# Shaping an antibody Fv against a Spirochaetaceae cupin protein

The target is a cupin domain-containing protein from a Spirochaetaceae bacterium, and the sequence shown may be just one domain of it.

Target: MKSNEIPSFFTVHDLHSETLENGVQRGIFNAPGFQFLEYRFAPGAIFPVHSHEANEQMGLVLEGSIEMTIGDESRELSPGDYYYIPRGVPHGVKTLDKPVRVLDLFSPPREDLKR

The site is a stretch of strands and loops running roughly from Glu67 to Pro90, with both acidic and nonpolar side chains. The binder is an antibody Fv, numbered sequentially along each chain.

Starting design: VH: QVQLQQPGAELVKPGASVKLSCKASGYNVAYYNMNWVKQRPGQGLEWIGNVFPALGRINYNEKFKNKATLTVDTSSSTAYMQLSSLTSDDSAFYYCVRAGFTDSAYWGQGTLVTVSA VL: EIVMTQAAPSVPVTPGESVSISCRSSKSLVTPHGTIYLNWFLQRPGQSPQLLIYRVSDRASGVPDRFSGSGSETAFTLRTSRVEAEDVGVYYCMQDYEIPRTFGSGTKLELK

Predicted complex (target, then binder):
């Protein structure tokens, strides 16, 4: 296993896939300057409010729908919709009535997810 | 605890400008919208606009875009609204408001602006 | 912009009565995913407005369960099931669907 070797072509969950304690699946891709996470959620999941002081984040809804809250703003997002979260800004997510797949991008990479 | 502190009153002359302040405490002012709302005595509420400092974003109600200028000084945790070219129609309470993330909203006590010759 | 209409400027009540306050929007407030961005505020005499209900029916923190909200699309109702003296004030609906945010004209709840 070569941790310094970055493939040109890949499926994120083939590189790294883990199941979180709430049943959420997370795929992880690390590059020197940015990090992708691909999440798979059950319907009705809640990610509590949290923030990332060191990282800015954007994401894209790939499947299903979510209610994203950033600071005090809430919006429903559908496939093809993006979101952007500046460093430090509190945010939380609720999935709605269908399974959800989202792609999150972090820059710089989150240190706790370098694996 | 989130608090928004506003001066109680401002007396100003027609044609002048006034800069209203809203001192925020208990949270980081950069991470939430600060909204401004007008209420003429005995009348309803009008949304003036907001600022989301971390996004560099300012929105104005079109009715107020030539009347109000909204800023936030994150280093002093203070939001400002400047009202220009004051007339008697501008005599009102002006509130700063931070909406809560889920189930709350935080309102200042309001500043009563009185425009009097 | 979305016009919010509260047809009743005041509603006289006796303590212990149930009362309903209506609000209409000039445009549907329903998102494509079914969320409805309609809020209710209470302004008691001499006070700043206070959030009571958000997203049509969710009670804000610390709001008694005698307050409830309902509605869909363009027609919304705030209900309180046993009016108390502290419920006196002006009730405003507000849409948070689009900019500019707009309020209804207010409905004053008065004790008889």
């Amino acid at each position: 296993m070569k941790s310094n070797e970055i493939p040109s072509f890949f499926t994120v969950h083939d590189l790294h896939s883990e199941t979180l304690e709430n049943g959420v699946q997370r795929g992880i891709f690390n590059a020197p300057g940015f990090q992708f996470l691909e999440y798979r959620f059950a319907p009705g999941a809640i990610f509590p409010v949290h923030s990332h002081e060191a990282n800015e984040q954007m994401g894209l809804v790939l499947e299903g729908s979510i209610e994203m809250t950033i600071g005090d703003e809430s919006r429903e997002l559908s496939p093809g919709d993006y979101y952007y979260i500046p460093r430090g800004v509190p945010h939380g997510v609720k999935t709605l009535d269908k399974p959800v797949r989202v792609l999150d991008l972090f820059s710089p990479p989150r240190e706790d997810l370098k694996r | 605890q989130v608090q928004l502190q506003q001066p109680g009153a401002e007396l100003v002359k027609p044609g002048a400008s006034v800069k209203l302040s809203c001192k925020a405490s208990g949270y980081n002012v950069a991470y939430y919208n600060m909204n401004w709302v007008k209420q003429r005595p005995g009348q309803g509420l009008e949304w003036i606009g907001n600022v989301f400092p971390a996004l560099g974003r300012i929105n104005y109600n079109e009715k107020f875009k030539n009347k109000a200028t909204l800023t936030v000084d994150t280093s002093s945790s203070t939001a400002y609204m400047q009202l220009s070219s004051l007339t008697s129609d501008d005599s009102a309470f002006y509130y700063c408001v931070r909406a809560g993330f889920t189930d709350s909203a935080y309102w200042g006590q309001g500043t009563l602006v009185t425009v009097s010759a | 912009e979305i016009v919010m209409t509260q047809a009743a400027p005041s509603v006289p009540v006796t303590p212990g009565e149930s009362v309903s306050i209506s609000c209409r929007s000039s445009k549907s407030l329903v998102t494509p995913h079914g969320t409805i961005y309609l809020n209710w505020f209470l302004q008691r005499p001499g006070q700043s407005p206070q959030l009571l209900i958000y997203r049509v029916s969710d009670r804000a923190s610390g709001v008694p369960d005698r307050f409830s909200g309902s509605g869909s699309e363009t027609a919304f109702t705030l209900r309180t099931s046993r009016v108390e003296a502290e419920d006196v004030g002006v009730y405003y609906c507000m849409q948070d669907y689009e900019i500019p945010r707009t309020f209804g004209s207010g409905t004053k709840l008065e004790l008889k």

All structures and binding outcomes here are computational estimates, and none has been measured. Each variant is built on the best design so far and compared with it.

## The edges of the site

What does heavy-chain Y31D do in CDR-H1?

Result: The swap is predicted to be very harmful and is dropped. Tyr31 lies against the target's Gly88, Val89 and Pro90, whereas the aspartate variant has no reliable modelled pose. A small, charged side chain is probably a poor cover for this nonpolar loop.

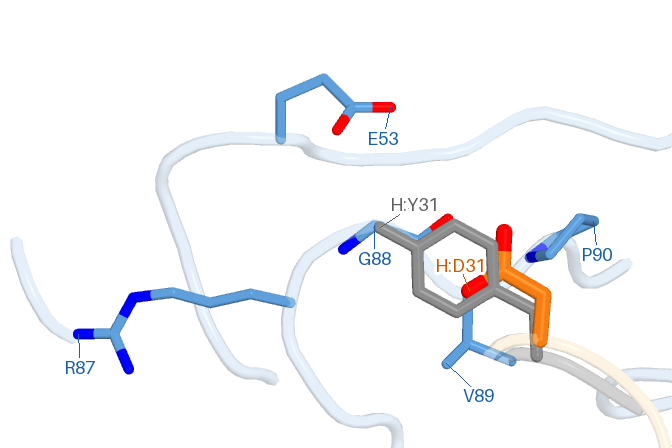
Heavy-chain Y31D near the target's Gly88, Val89 and Pro90, with the old side chain gray, the new one orange and target residues blue. Only one of the repeated predictions is pictured each time, with dashes for its possible hydrogen bonds; some don't hold up in repeat predictions, and the text doesn't count them.

How do heavy-chain R57K and light-chain H33N fare together?

Result: The pair underperforms badly in silico and is discarded. In CDR-H2, Arg57 forms a salt bridge with the target's Glu73, while His33 in CDR-L1 hydrogen-bonds to its Ser65 and Glu76 and touches Leu96. The variant cannot be placed with confidence. Lysine keeps the charge but lacks arginine's broad hydrogen-bonding tip, though either swap could be responsible.

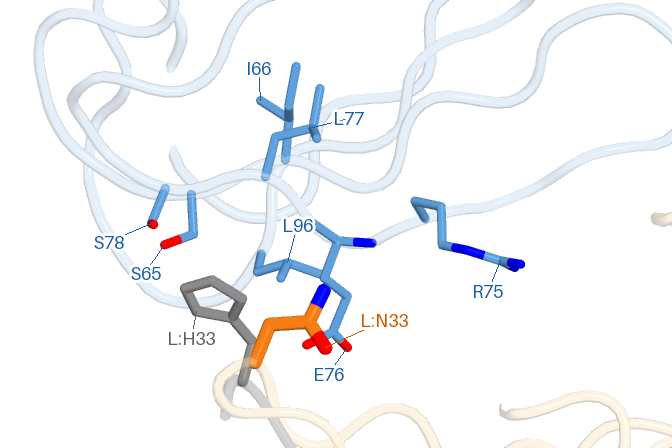
Light-chain H33N, laid onto the earlier pose, near the target's Ser65, Glu76 and Leu96.

What about heavy-chain L55Y in CDR-H2?

Result: This variant outperforms by a wide margin in silico and becomes the best design so far. Leu55 rests on the target's Tyr84 and Pro86. Tyrosine keeps that packing, reaches Ile70 and hydrogen-bonds to the backbone of Tyr84. A larger ring with a polar tip seems to suit a greasy patch with an accessible backbone, even though heavy-chain Tyr32 loses touch with Pro90.

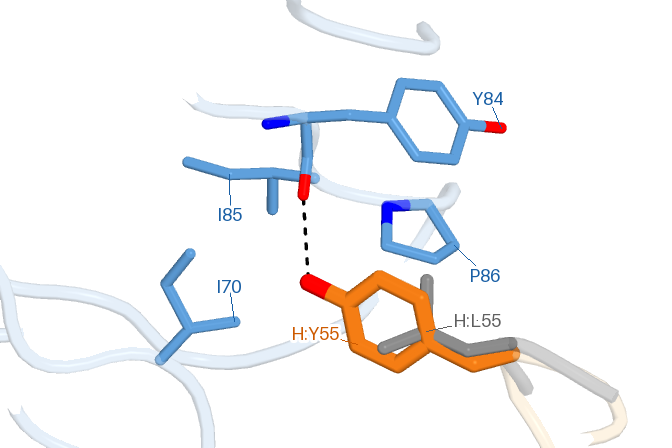
Heavy-chain L55Y beside the target's Ile70, Tyr84 and Pro86.

What comes of heavy-chain Y31H with heavy-chain T102M?

Result: The swaps are predicted to be harmless but no better, so neither is kept. His31 covers the same target loop as tyrosine and adds a hydrogen bond to the Gly88 backbone. In CDR-H3, Thr102 has no stable contact, while Met102 meets the target's Lys94. The new contacts bring no net gain.

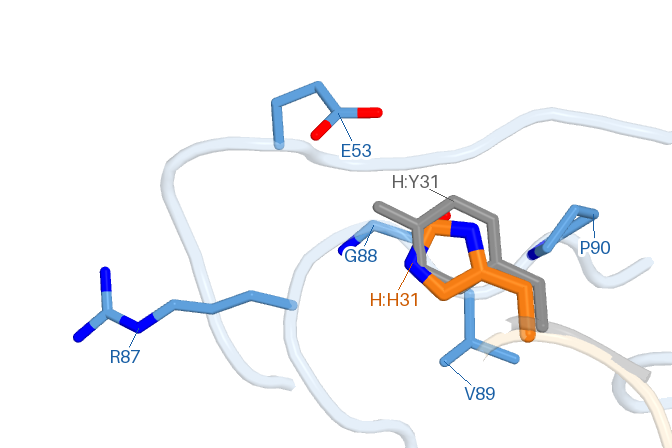
Heavy-chain Y31H next to the target's Gly88, Val89 and Pro90.

## Around the target's Asp72 and Glu73

How does the design respond to heavy-chain N33R and A54I?

Result: It underperforms in silico, and both swaps are set aside. Asn33 in CDR-H1 hydrogen-bonds to the target's Asp72 and Glu73. Arginine makes a salt bridge with Asp72 but gives up the bond to Glu73. Ile54 extends alanine's contact with the target's Pro86 to Val89, while heavy-chain Phe52 comes away from Glu73. The added bulk at either position may disturb the fit.

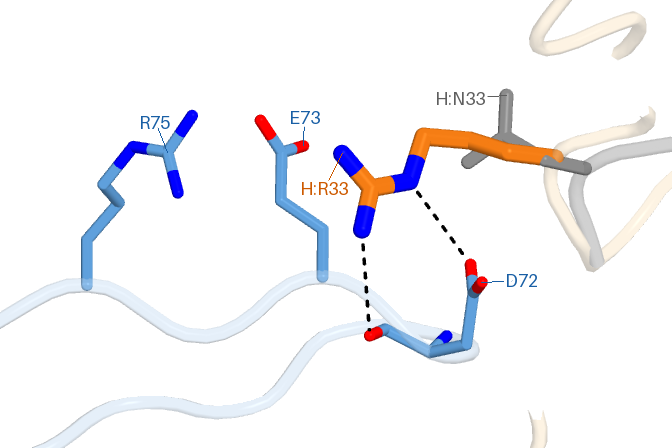
Heavy-chain N33R with the target's Asp72, Glu73 and Arg75.

What is the effect of heavy-chain A99L in CDR-H3?

Result: The swap makes essentially no difference in silico and is not retained. Alanine and leucine both only graze the target's Asp72, an acid with little to offer a larger hydrocarbon. Elsewhere, light-chain His33 loses a hydrogen bond that it now makes to the target's Ser78.

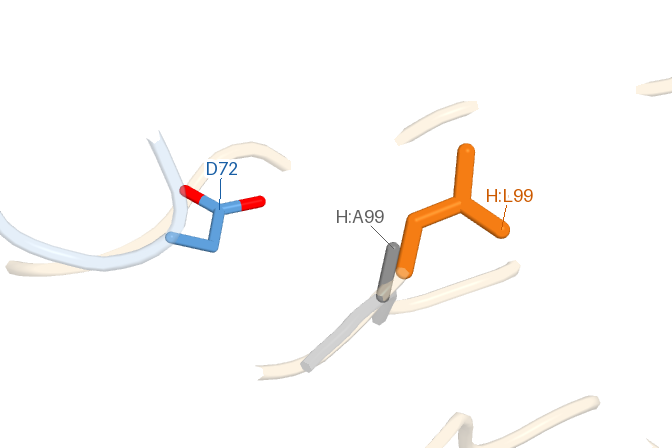
Heavy-chain A99L beside the target's Asp72.

How do heavy-chain Y32H and F52M perform as a pair?

Result: A large drop in predicted binding rules them out. Tyr32 sits against the target's Gly71 and Asp72, and Phe52 against its Glu73 and Val89. The variant yields no trustworthy pose. These broad rings may brace the acidic turn, but the effects of the swaps cannot be separated.

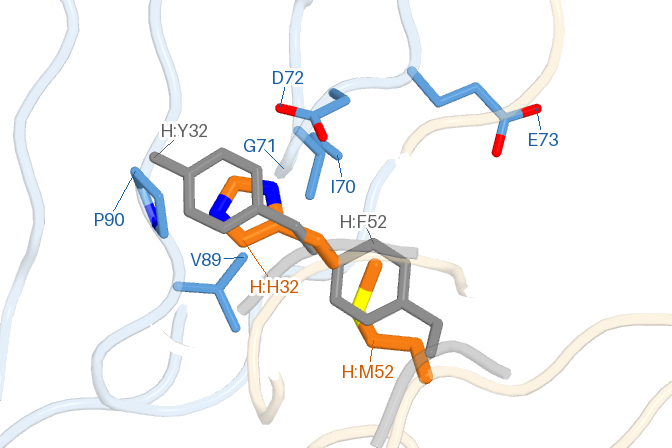
Heavy-chain Y32H and F52M around the target's Gly71, Asp72, Glu73 and Val89.

What happens with heavy-chain F52Y and R57Y?

Result: This combination is predicted to be very harmful and goes no further. Tyr52 gives up phenylalanine's packing on the target's Glu73 and only brushes Ile70, Gly71 and Val89. Tyr57 finds no lasting partner in place of the salt bridge, and heavy-chain Asn33 lets go of Asp72. New contacts, including a salt bridge from heavy-chain Arg98 to Asp72, apparently fail to compensate.

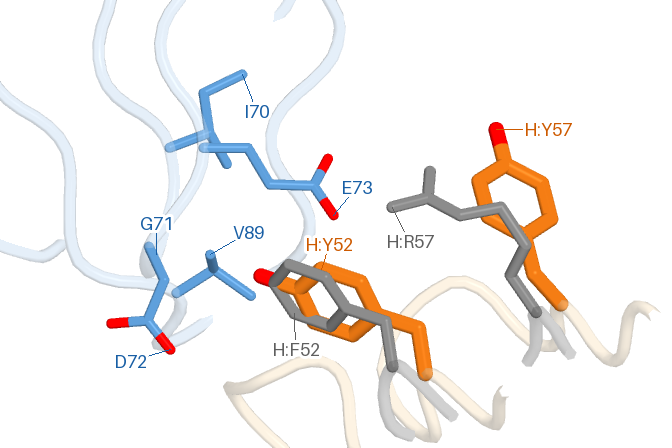
Heavy-chain F52Y and R57Y near the target's Ile70, Gly71, Glu73 and Val89.

And heavy-chain R57W on its own?

Result: The variant underperforms severely in silico and is rejected. Tryptophan is bulky and uncharged, so it cannot replace the salt bridge to the target's Glu73, and no dependable pose emerges. With the poor showing of the lysine and tyrosine variants, this suggests that arginine itself matters here.

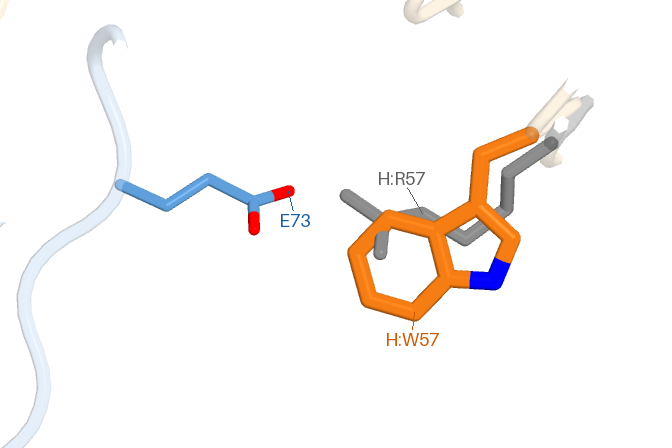
Heavy-chain R57W, laid onto the earlier pose, by the target's Glu73.

Where do heavy-chain A54M and A99H lead?

Result: Together they are predicted to be harmful, so the best design so far stands. Met54 adds the target's Val89 to alanine's contact with Pro86, and His99 presses on Asp72 where alanine only skims it. Light-chain His33 loses its bond to Ser78, but packing grows elsewhere, so the contacts do not clearly explain the decline. Both variants that enlarge position 54 do worse, though each carries another swap.

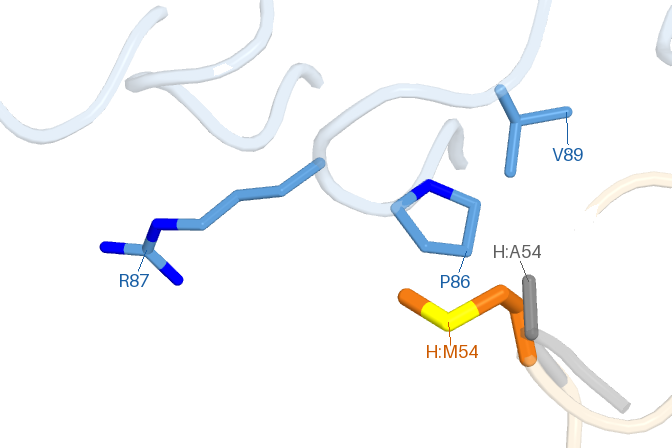
Heavy-chain A54M near the target's Pro86, Arg87 and Val89.

What do heavy-chain F101N and T102M do in CDR-H3?

Result: The pair outperforms in silico and is carried forward. Phe101 leans on the target's Thr69, whereas Asn101 pairs backbone to backbone with Asp72 and hydrogen-bonds to the Ser74 backbone. Met102, replacing a threonine with no firm contact, lies across Thr69, Asp72, Glu73 and Ser74. Since T102M brings no gain alongside Y31H, the smaller residue at 101 may let methionine settle here, but neither swap is tested alone.

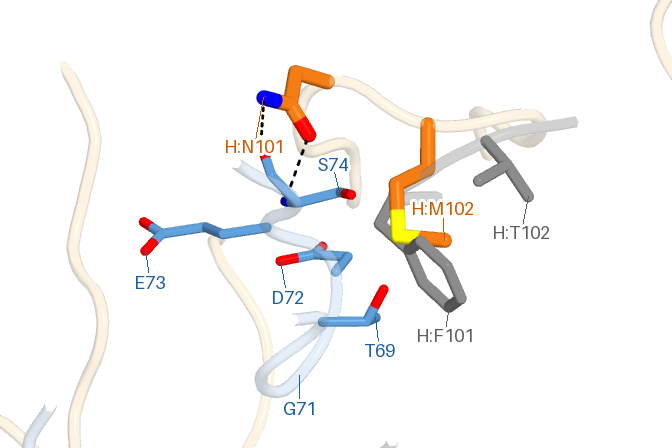
Heavy-chain F101N and T102M, with the old binder laid onto the new pose, beside the target's Thr69, Asp72, Glu73 and Ser74.

## CDR-H1, CDR-L1 and CDR-H3

How does heavy-chain Y31H combine with light-chain H33K?

Result: The variant underperforms in silico and is not adopted. His31 again keeps tyrosine's packing and bonds to the target's Gly88 backbone. Lys33 lies along the target's Glu76, Leu77 and Ser78 without histidine's hydrogen bond to Ser78. Meanwhile, heavy-chain Asn101 loses its bonds to Asp72 and Ser74, which may explain the decline.

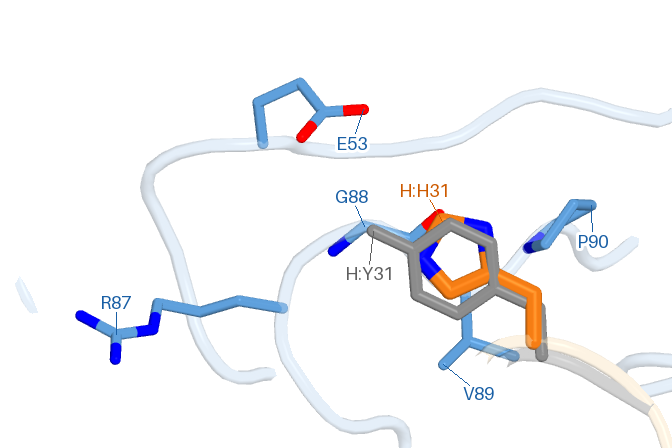
Heavy-chain Y31H against the target's Gly88, Val89 and Pro90.

What follows from heavy-chain N33F?

Result: Predicted binding weakens, so asparagine stays. Phenylalanine merely rests against the target's Glu73, and the hydrogen bonds to Asp72 and Glu73 disappear. Taken with the arginine variant, this suggests that the position needs a compact polar group able to engage both acids.

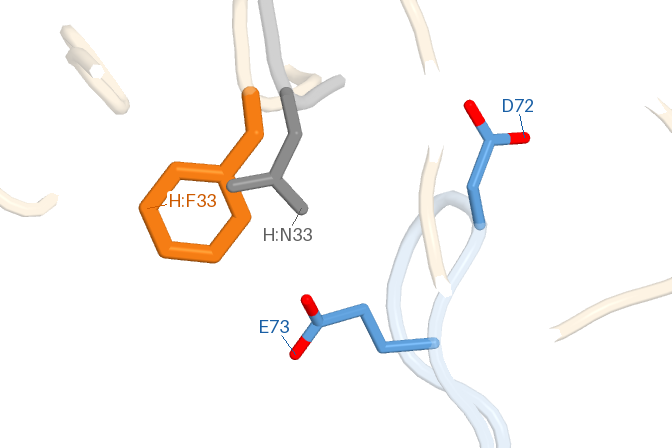
Heavy-chain N33F facing the target's Asp72 and Glu73.

What does heavy-chain Y31F change?

Result: The swap is predicted to be harmless, with no advantage, and tyrosine remains. Phenylalanine covers the target's Gly88, Val89 and Pro90 just as tyrosine does. The ring appears to do the work, with little need for the hydroxyl.

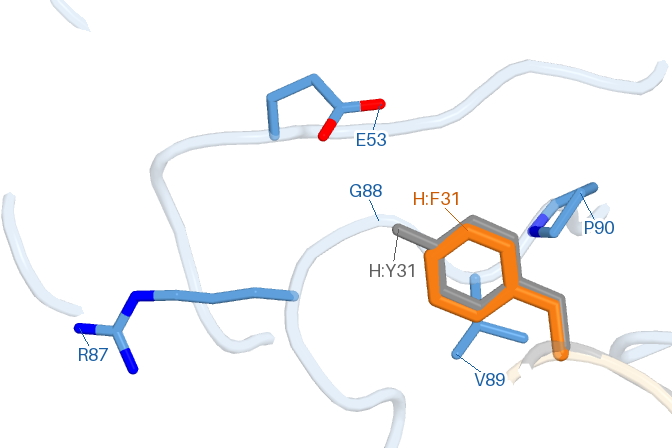
Heavy-chain Y31F over the target's Gly88, Val89 and Pro90.

How about heavy-chain S104K with light-chain H33K?

Result: These swaps are predicted to be helpful, and both join the best design so far. Light-chain Lys33 trades histidine's contacts with the target's Glu76 and Ser78 for a salt bridge with Asp81. Position 104 in CDR-H3 has no persistent target contact as serine or lysine, though extra positive charge may suit this acidic surface. H33K forms no such bridge in the weaker variant with Y31H, so its value seems to depend on context, and neither swap can take sole credit.

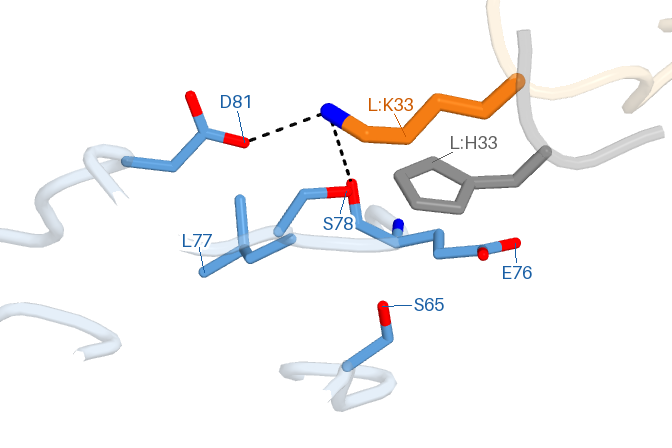
Light-chain H33K near the target's Glu76, Ser78 and Asp81.

What is the outcome of heavy-chain N101R?

Result: It underperforms in silico, and Asn101 is retained. Arginine preserves the bonds to the backbone of the target's Asp72 and Ser74 but brings its charge close to Arg75. Heavy-chain Gly100 also loses its bond to Asp72, and Met102 slips off Ser74. Repulsion and crowding are plausible causes.

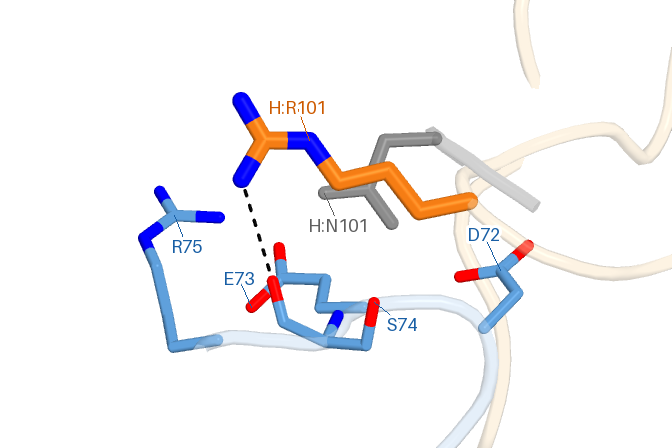
Heavy-chain N101R among the target's Asp72, Glu73, Ser74 and Arg75.

## What this target wants from a binder

The best design overall carries heavy-chain L55Y, F101N, T102M and S104K, plus light-chain H33K. It far outperforms the starting design in silico, with a confidently modelled interface.

Final design: VH: QVQLQQPGAELVKPGASVKLSCKASGYNVAYYNMNWVKQRPGQGLEWIGNVFPAYGRINYNEKFKNKATLTVDTSSSTAYMQLSSLTSDDSAFYYCVRAGNMDKAYWGQGTLVTVSA VL: EIVMTQAAPSVPVTPGESVSISCRSSKSLVTPKGTIYLNWFLQRPGQSPQLLIYRVSDRASGVPDRFSGSGSETAFTLRTSRVEAEDVGVYYCMQDYEIPRTFGSGTKLELK

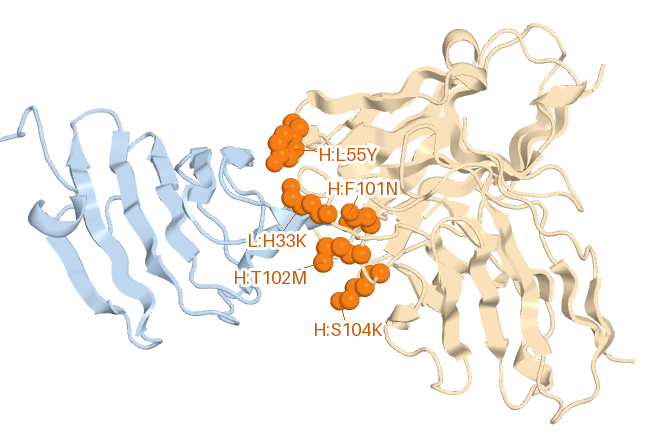
The whole final complex, with the target pale blue, the binder pale orange and side chains that differ from the start as orange spheres.

The predictions favor a close polar grip on the target's Asp72 to Ser74. On the heavy chain, that means compact hydrogen-bonding asparagines at 33 and 101, the backbone of Gly100, Met102 lying alongside, and Arg57 paired with Glu73.

Around that grip, they favor heavy-chain aromatic rings: tyrosine at 55 for the target's Ile70, Tyr84 and Pro86, tyrosine or phenylalanine at 31 for Gly88 to Pro90, and the original Tyr32 and Phe52. Light-chain Lys33 and Arg55 supply positive charges for the target's Asp81 and Glu67.

On the heavy chain, the predictions argue against aspartate at 31, replacing Arg57, large residues at 33 and, less certainly, bulk at 54. Positive charge appears useful where it meets an acid, but arginine at 101, close to the target's Arg75, is best avoided.